Student: This site on nucleoside diphosphate kinase looks awkward. Greasy side chains sit among lysines and arginines, so a binder has to cover the first without stranding the charges of the second. How does a small helical protein do both?

Tutor: Swap by swap, we can ask. Each trial changes the best design so far, and a change is kept only if it is predicted to improve binding. Structures and binding changes alike are computed predictions, and no measurement has confirmed them.

Student: Then here are the two chains.

Target, nucleoside diphosphate kinase: MDRTFIMIKPDGIQRGLVGEIIHRFEMRGMKIVALKLMKISEELAQKHYAEHVGKKFFPTLLKYITSAPVIVAIIEGLDAVQQVRKMVGSTLPSEAAVGTIRHDYGQELPLNVIHASDSHSSAEREIGLYFDDDEILEYELDEYKWVFSFQDD

Binder, starting design: QSLSEIKEEFKREFRELQEAGDTEEAEELLERYYARLDEIEEEAPESEAYRIYMYQLKMQIYVLAAEALAALAAADGSDDAREILEDFRAAFS

Folding the sequences together gives this model.
């Protein structure tokens, strides 16, 4: 079991897609271990997008992502980093596979609905940027005996 | 002038430059529109909804420009515009 970070972007919220997106992860048998609506500060956005500082598009990206609320969450499951990325689809909605979130709900950049961590190291970093330890909840799902085979723990 | 009219004006001008095959002219056009949009942003009404739409439109203009520049750079053998597009897309990955 591992954990990944997701962000439903301002366009995902404005289009009323929050419930649909969260539902997809739950239907897959994944567990939500943190979830909040927040407005990203400029300081936090600069840390999250640190590798893009100095790029020509960066000032506009910073203003966009800090100007409206986002929903951030931690999703837990088997191979969650790669599996959530697979559910999200390719960066460009026009190239995203049928059945992915970006294909089903996106038309074109920059409005591609959702962010998901692209590696285990990015997931750990982004989780640490957006969540305090007391916002991450440890609990059991009764459905796990129907999702995973032969679980002892 | 409405923001959607500016977007369509930009698209038309970039299509014309793509036929010319000149990346320097295309980059200058992008800089001119970026500067124009920055001026509009500074003079924009104090409306949160308007400012959010404004930032969204600036990002859309940048995507269109980066795609056009990548096409011109490929024909020209330059990788600069492709790198800009790849860097932009990485931020939305």

Tutor: The binder's third helix lies over the target's Thr60, Leu61, Tyr64 and Pro110. Its fourth helix covers Phe57 and ends near Arg85 and Arg102. Binder acids Glu31, Glu41 and Asp87 pair with target Lys56, Lys63 and Lys55.

Student: Start with Lys58Met, on the third helix. The lysine rests against target Thr60. Does the swap give better affinity than the best design so far?

Tutor: Yes, better affinity is predicted, so Met58 is carried forward. It still touches Thr60. The likely reason is polarity: the lysine's charge had no salt-bridge partner in the model, and methionine has no charge to satisfy.

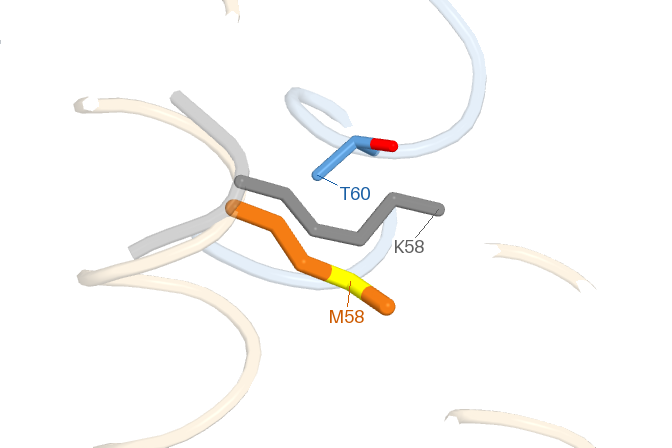
Lys58Met beside target Thr60, with the old side chain in gray, the new one in orange and the target's residue in blue. Throughout, dashed lines are the polar contacts of just the one model drawn; a bond that most other predictions lack is treated as absent in the text.

Student: Next, Met59Ala with Tyr62His. Met59 touches target Thr60, Leu61 and Pro110; Tyr62 touches Phe57 and Thr60. Could the pair boost the binder's avidity?

Tutor: No, the pair is predicted to weaken binding, so both swaps are dropped. Ala59 reaches only Pro110, while His62 keeps both of Tyr62's contacts. The small alanine probably leaves nonpolar surface uncovered, though the trial cannot separate the two swaps.

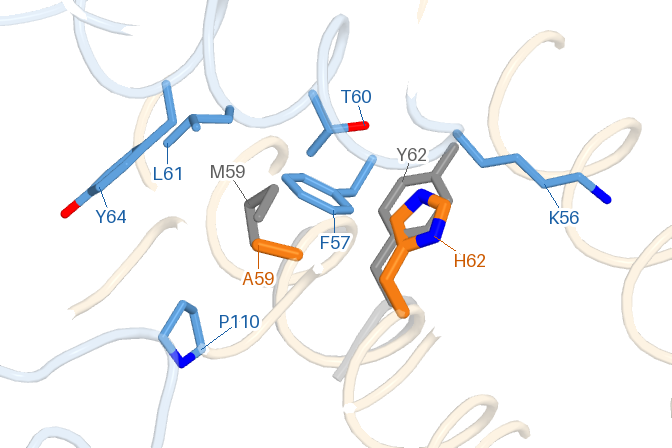
Met59Ala and Tyr62His near target Phe57, Thr60, Leu61 and Pro110.

Student: Now Ala91Val, on the fourth helix, where the alanine meets target His52 and Phe57. Hypothetically, would it make binding worse or better?

Tutor: Neither, by prediction, so Ala91 stays. Val91 keeps both contacts and adds Leu61, but the binder's Phe92 loses its own contact with Leu61. The larger side chain may simply take over a neighbour's job.

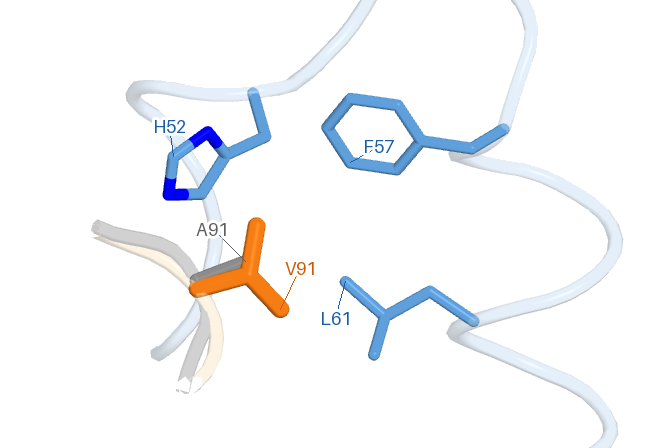
Ala91Val beside target His52, Phe57 and Leu61.

Student: Take Glu41Lys with Phe92Glu. Glu41 forms a salt bridge with target Lys63. Phe92 touches Leu61, Leu109 and Pro110, and its backbone hydrogen-bonds to Arg102 and Asn112. For a report, what is the expected effect?

Tutor: It is expected to diminish binding, and by a lot. The best design so far is unchanged. The model gives no reliable placement for the new side chains, so there are no contacts to compare. Reversing a charge beside a lysine and putting an acid among nonpolar residues are both plausible costs, and their shares are unknown.

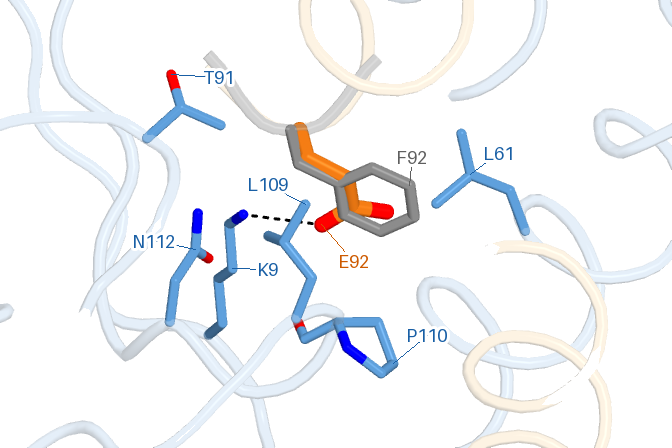
Phe92Glu near target Leu61, Leu109, Pro110 and Asn112.

Student: A gentler change there, then: Phe92Tyr alone, replacing the same phenylalanine and its same contacts. Tag it better, worse or tie.

Tutor: Worse, by prediction, so Phe92 remains. Tyr92 keeps Leu109 and Pro110 and the backbone hydrogen bonds to Arg102 and Asn112. It even gains a backbone bond to Lys9, but loses Leu61. The added hydroxyl probably suits this nonpolar spot poorly.

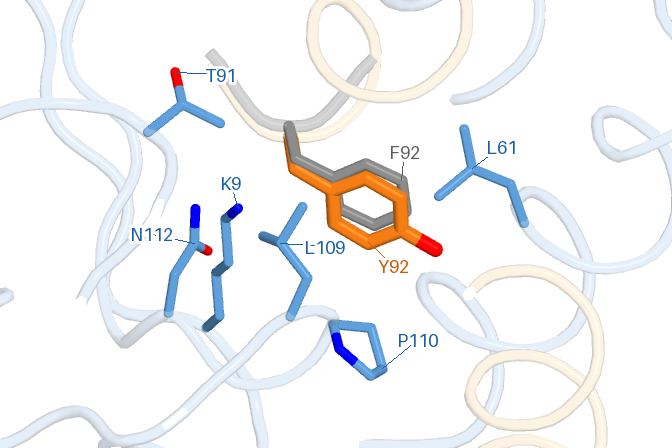
Phe92Tyr near target Lys9, Leu61, Leu109, Pro110 and Asn112.

Student: Back to the third helix with Met59Leu and Val63Ile. Met59 touches target Thr60, Leu61 and Pro110; Val63 touches Leu109 and Pro110. Does this pair bind with better affinity than the best design so far?

Tutor: Yes, better affinity is predicted, and both swaps are carried forward. Leu59 keeps all the old contacts and adds Tyr64, whereas Ile63 only grazes Leu109. Nearby, Ile52 now meets Tyr64 and Tyr55 meets Thr60. The contacts hint that Leu59 matters more, but the swaps were never tested apart.

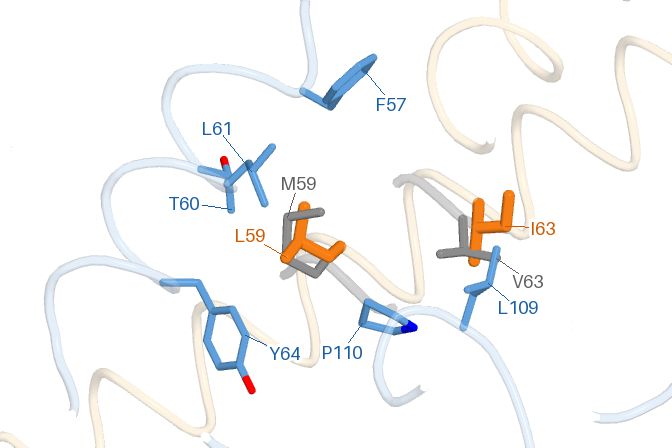
Met59Leu and Val63Ile near target Thr60, Leu61, Tyr64, Leu109 and Pro110.

Student: Consider two acids: Glu41Asp and Glu48Ala. Glu41 pairs with target Lys63, and Glu48 with target Lys39. Could changing both boost avidity?

Tutor: No, binding is predicted to stay level, and neither swap is kept. Asp41 preserves the salt bridge with Lys63, as its matching charge would suggest. Ala48 has no lasting contact with the target, and Tyr55 trades Thr60 for Ser67. Perhaps the Lys39 pairing was contributing little.

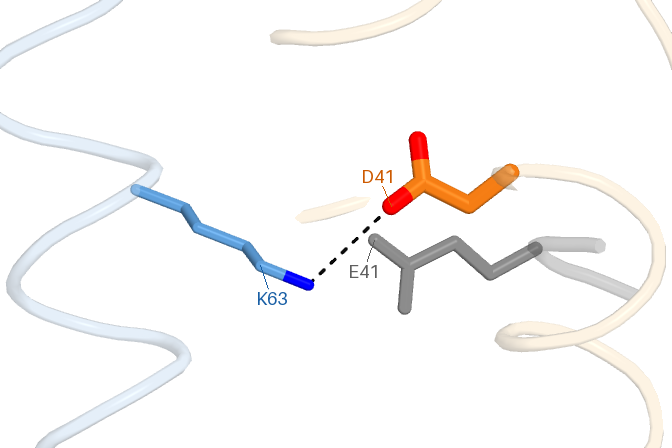
Glu41Asp beside target Lys63.

Student: What about Leu59Lys with Ser93Tyr? Leu59 touches target Thr60, Leu61, Tyr64 and Pro110. Ser93, just past the fourth helix, hydrogen-bonds to Arg85 and, through its backbone, to Arg102. Hypothetically, better or worse?

Tutor: Much worse, by prediction, so both are rejected. Neither new side chain gets a trustworthy position, which leaves the contacts silent. A charged lysine in place of leucine among nonpolar neighbours is a likely problem, but Tyr93 may share the blame.

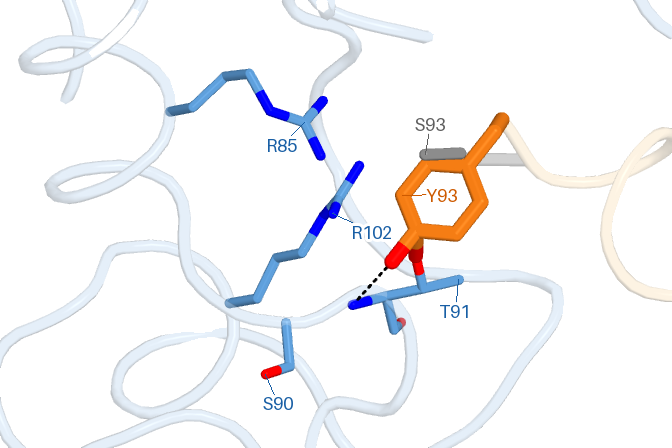
Ser93Tyr near target Arg85, Ser90, Thr91 and Arg102.

Student: Now Glu48Met with Gln60Leu. Glu48 pairs with target Lys39, and Gln60 rests on Pro110. What is the expected effect on binding?

Tutor: It is expected to enhance binding, and both swaps join the best design so far. Met48 gives up the salt bridge and touches Ala68 and Pro69 instead. Leu60 stays on Pro110, and Tyr55 gains Ser67. Nonpolar side chains probably suit these neighbours better than polar ones, though the credit cannot be divided.

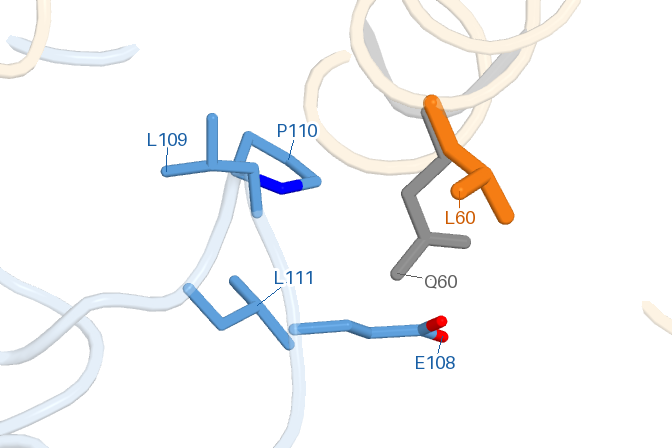
Gln60Leu near target Leu109, Pro110 and Leu111.

Student: Try Tyr62Met by itself. The tyrosine touches target Lys56 and Phe57. Better, worse or tie?

Tutor: Worse, by prediction, so Tyr62 stays. Met62 keeps Phe57 but loses Lys56. The salt bridge between the binder's Glu31 and Lys56 disappears too, while Asp87 gains contact with Phe57. The loss of an aromatic ring beside Phe57 and Lys56 is the likely cause.

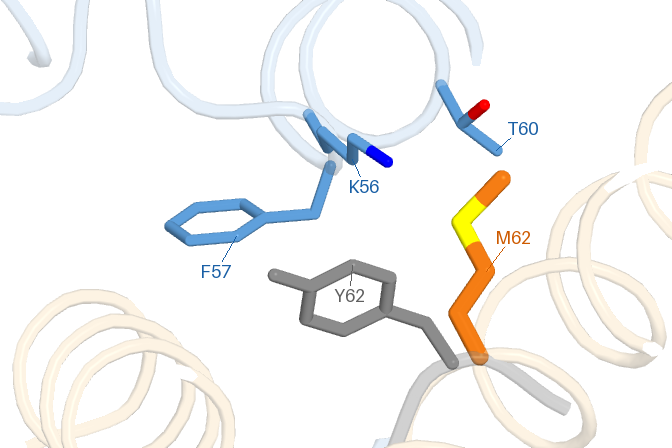
Tyr62Met beside target Lys56, Phe57 and Thr60.

Student: Then Met54Leu with Gln56Leu. Met54 has no lasting contact. Gln56 hydrogen-bonds to target Tyr64 and also touches Leu111. Does this pair improve affinity over the best design so far?

Tutor: No, about equal affinity is predicted, so the original pair stays. Leu54 still makes no lasting contact. Leu56 loses the hydrogen bond, keeps Tyr64 and Leu111, and adds Pro110; Ile52 also reaches target Gln14. The extra nonpolar contact may offset the lost hydrogen bond.

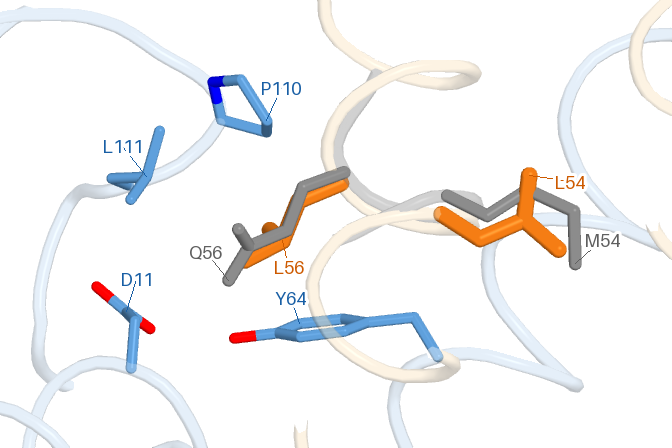
Gln56Leu and Met54Leu near target Tyr64, Pro110 and Leu111.

Student: Could Asp87Thr with Ser93Tyr boost avidity? Asp87 forms a salt bridge with target Lys55. Ser93 hydrogen-bonds to Arg85, and its backbone bonds to Arg85 and Arg102.

Tutor: No, the prediction is a severe loss of binding. Neither swap is kept. Thr87 still touches Lys55 and adds Phe57, but it has no charge for a salt bridge. Tyr93 loses Arg85, keeps a backbone bond to Arg102, and picks up a backbone bond to His115 and contact with Asp118. The lost polar links probably matter, though the two positions changed together.

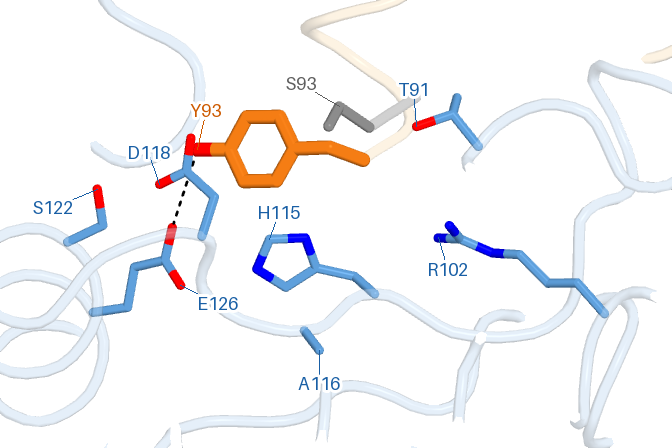
Ser93Tyr near target Arg102, His115 and Asp118.

Student: Hypothetically, would Gln56Asn with Ala91Asp be better or worse? Gln56 hydrogen-bonds to target Tyr64 and touches Leu111; Ala91 lies against His52 and Phe57.

Tutor: Far worse, by prediction, and the best design so far stands. Asn56 loses the hydrogen bond but keeps Tyr64 and Leu111 and adds Pro110. Asp91 keeps its neighbours and hydrogen-bonds to His52. Elsewhere, Ile63 gains Pro110, Ile52 loses Tyr64, and Ser93 loses one hydrogen bond to Arg85. A charge beside Phe57 may be costly, but the contacts do not fully explain so large a drop.

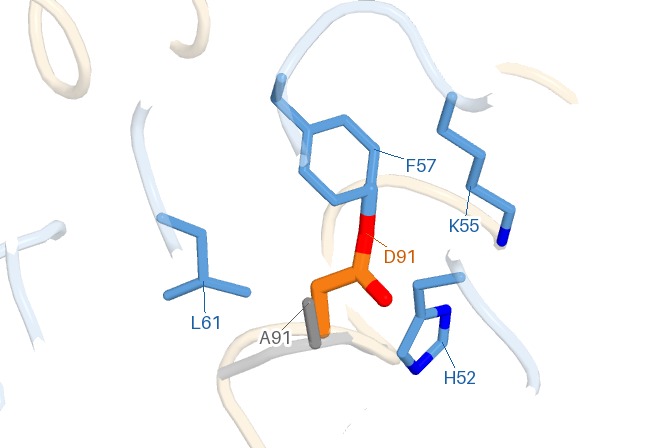
Ala91Asp near target His52, Lys55, Phe57 and Leu61.

Student: And Tyr62Val with Ala91Gly? Tyr62 covers target Lys56 and Phe57, and Ala91 again meets His52 and Phe57. What should the report say?

Tutor: Expected to diminish binding, strongly; both are dropped. Val62 keeps only Phe57, and Gly91 makes only slight contact with its surroundings. Glu31 loses its salt bridge with Lys56, Ile52 loses Tyr64, and Met58 loses Thr60. New contacts, including a hydrogen bond from the binder's Tyr34 to Thr60, do not make up for this in the prediction. Two smaller side chains probably cover too little.

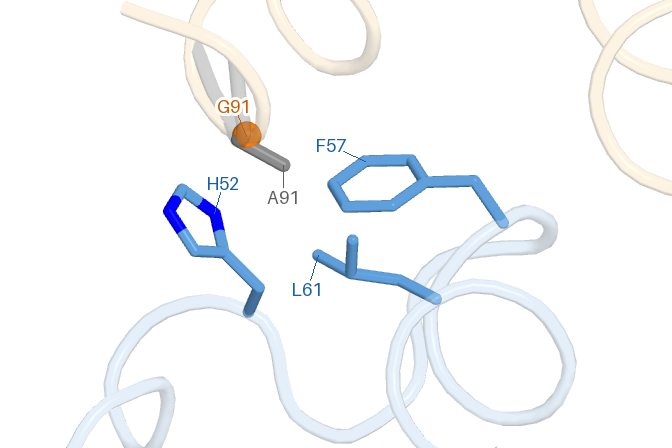
Ala91Gly beside target His52, Phe57 and Leu61.

Student: Tag Leu59Met with Phe88Tyr. Leu59 touches target Thr60, Leu61, Tyr64 and Pro110; Phe88 touches Phe57.

Tutor: Worse, by prediction, so Leu59 and Phe88 remain. Met59 loses Thr60 but keeps the rest. Tyr88 only skims Phe57 and Leu109, and Ile63 gains Pro110. The tyrosine's extra polarity may not suit Phe57, but either swap could be at fault.

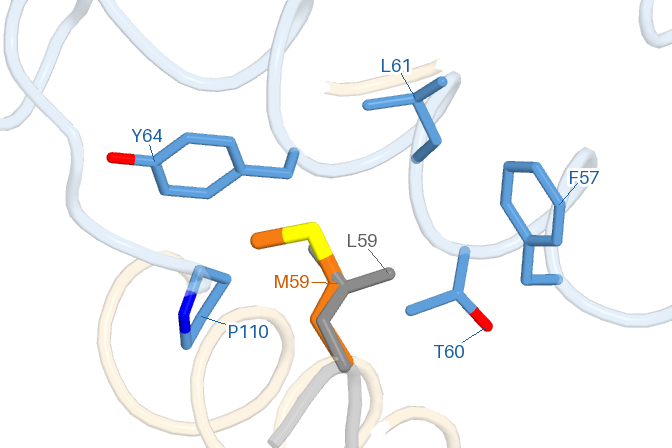
Leu59Met near target Thr60, Leu61, Tyr64 and Pro110.

Student: Does Met48Ile give better affinity than the best design so far? Met48 touches target Ala68 and Pro69.

Tutor: No, about equal affinity is predicted, and Met48 is retained. Ile48 makes only slight contact with Ser67 and Ala68. Both side chains are nonpolar, which may be what counts most here.

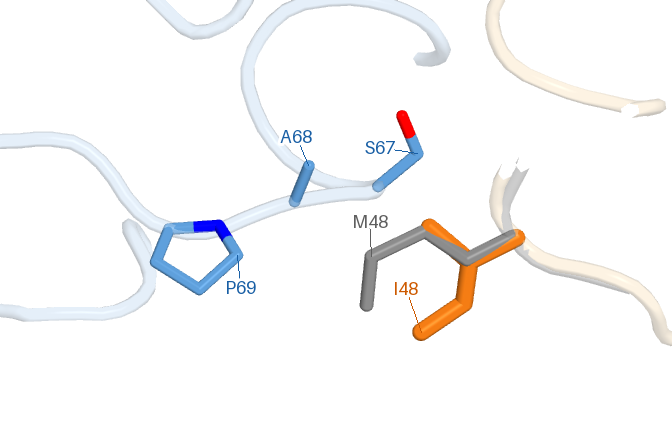
Met48Ile beside target Ser67, Ala68 and Pro69.

Student: Could Met48Glu with Leu59Met boost avidity? The old residues are the same Met48, on Ala68 and Pro69, and Leu59, on Thr60, Leu61, Tyr64 and Pro110.

Tutor: No, binding is predicted to fall by a large margin, so neither is kept. Glu48 only skims its neighbours, and Met59 loses Tyr64. Glu31 loses its salt bridge with Lys56, Gln56 its hydrogen bond to Tyr64, and Ile52 its contact with Tyr64. The binder's Lys7 gains a salt bridge with target Glu108, which evidently does not compensate in the prediction. A charge at 48 probably suits Ala68 and Pro69 poorly, but its share is unresolved.

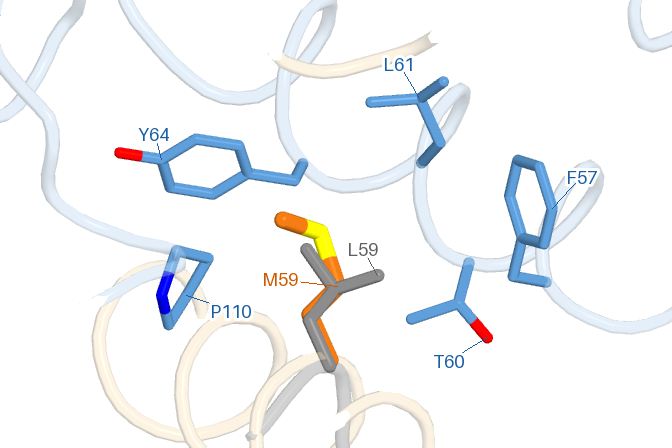
Leu59Met near target Thr60, Leu61, Tyr64 and Pro110.

Student: Consider Ile52Val with Tyr62Met. Ile52 touches target Tyr64 and Ala68; Tyr62 touches Lys56 and Phe57. Hypothetically, better or worse?

Tutor: Worse, by prediction, so both originals stay. Val52 keeps Tyr64 but exchanges Ala68 for Ser67. Met62 keeps Phe57, gains Thr60 and loses Lys56. Tyr62Met was also predicted worse alone, so losing the aromatic ring is a likely cause; whether Val52 adds harm is unclear.

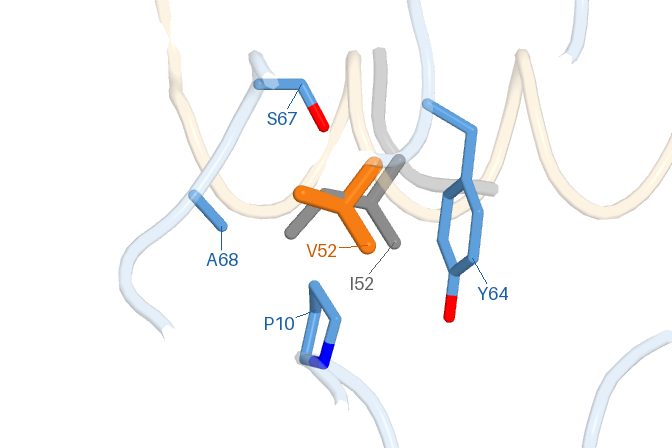
Ile52Val near target Tyr64, Ser67 and Ala68.

Student: So which design comes out on top?

Tutor: The one carrying Lys58Met, Met59Leu, Val63Ile, Glu48Met and Gln60Leu. It is predicted to bind far better than the starting design.

Final design: QSLSEIKEEFKREFRELQEAGDTEEAEELLERYYARLDEIEEEAPESMAYRIYMYQLMLLIYILAAEALAALAAADGSDDAREILEDFRAAFS

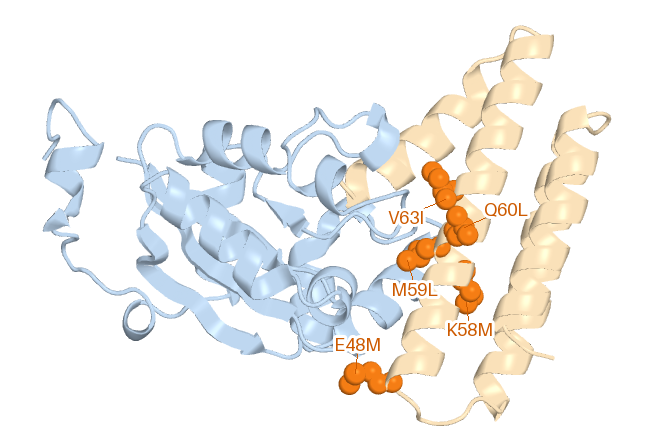
The whole final complex, with the target in pale blue, the binder in pale orange and the side chains that differ from the start as orange spheres.

Student: What does this target want from a binder, then?

Tutor: The predictions favor a nonpolar third helix. Methionine at 58 is the clearest gain, since it was tested alone. Leucine at 59 looks best over Thr60, Leu61, Tyr64 and Pro110; alanine, lysine and a return to methionine all appeared in losing pairs. Position 48 accepts methionine or isoleucine about equally, while glutamate there belongs to a pair that did far worse. Leucine at 60 and isoleucine at 63 came in with winning partners, so their own worth is uncertain.

Student: And the aromatic positions?

Tutor: Keep tyrosine at 62, over Lys56 and Phe57, and phenylalanine at 92, by Leu61, Leu109 and Pro110. Single swaps to methionine and tyrosine, respectively, were predicted worse. At 91, by His52 and Phe57, alanine or valine serves; glycine and aspartate appeared only in pairs that fell far.

Student: Where does charge belong?

Tutor: Opposite the lysines. An acid at 41 can answer Lys63, and aspartate there seems as acceptable as glutamate. Glu31 and Asp87 face Lys56 and Lys55, though Asp87 was changed only alongside Ser93. Keeping the small Ser93 near Arg85 and Arg102 also looks prudent, since both pairs containing Tyr93 did far worse. Above all, the predictions advise against putting charge where the target offers nonpolar surface.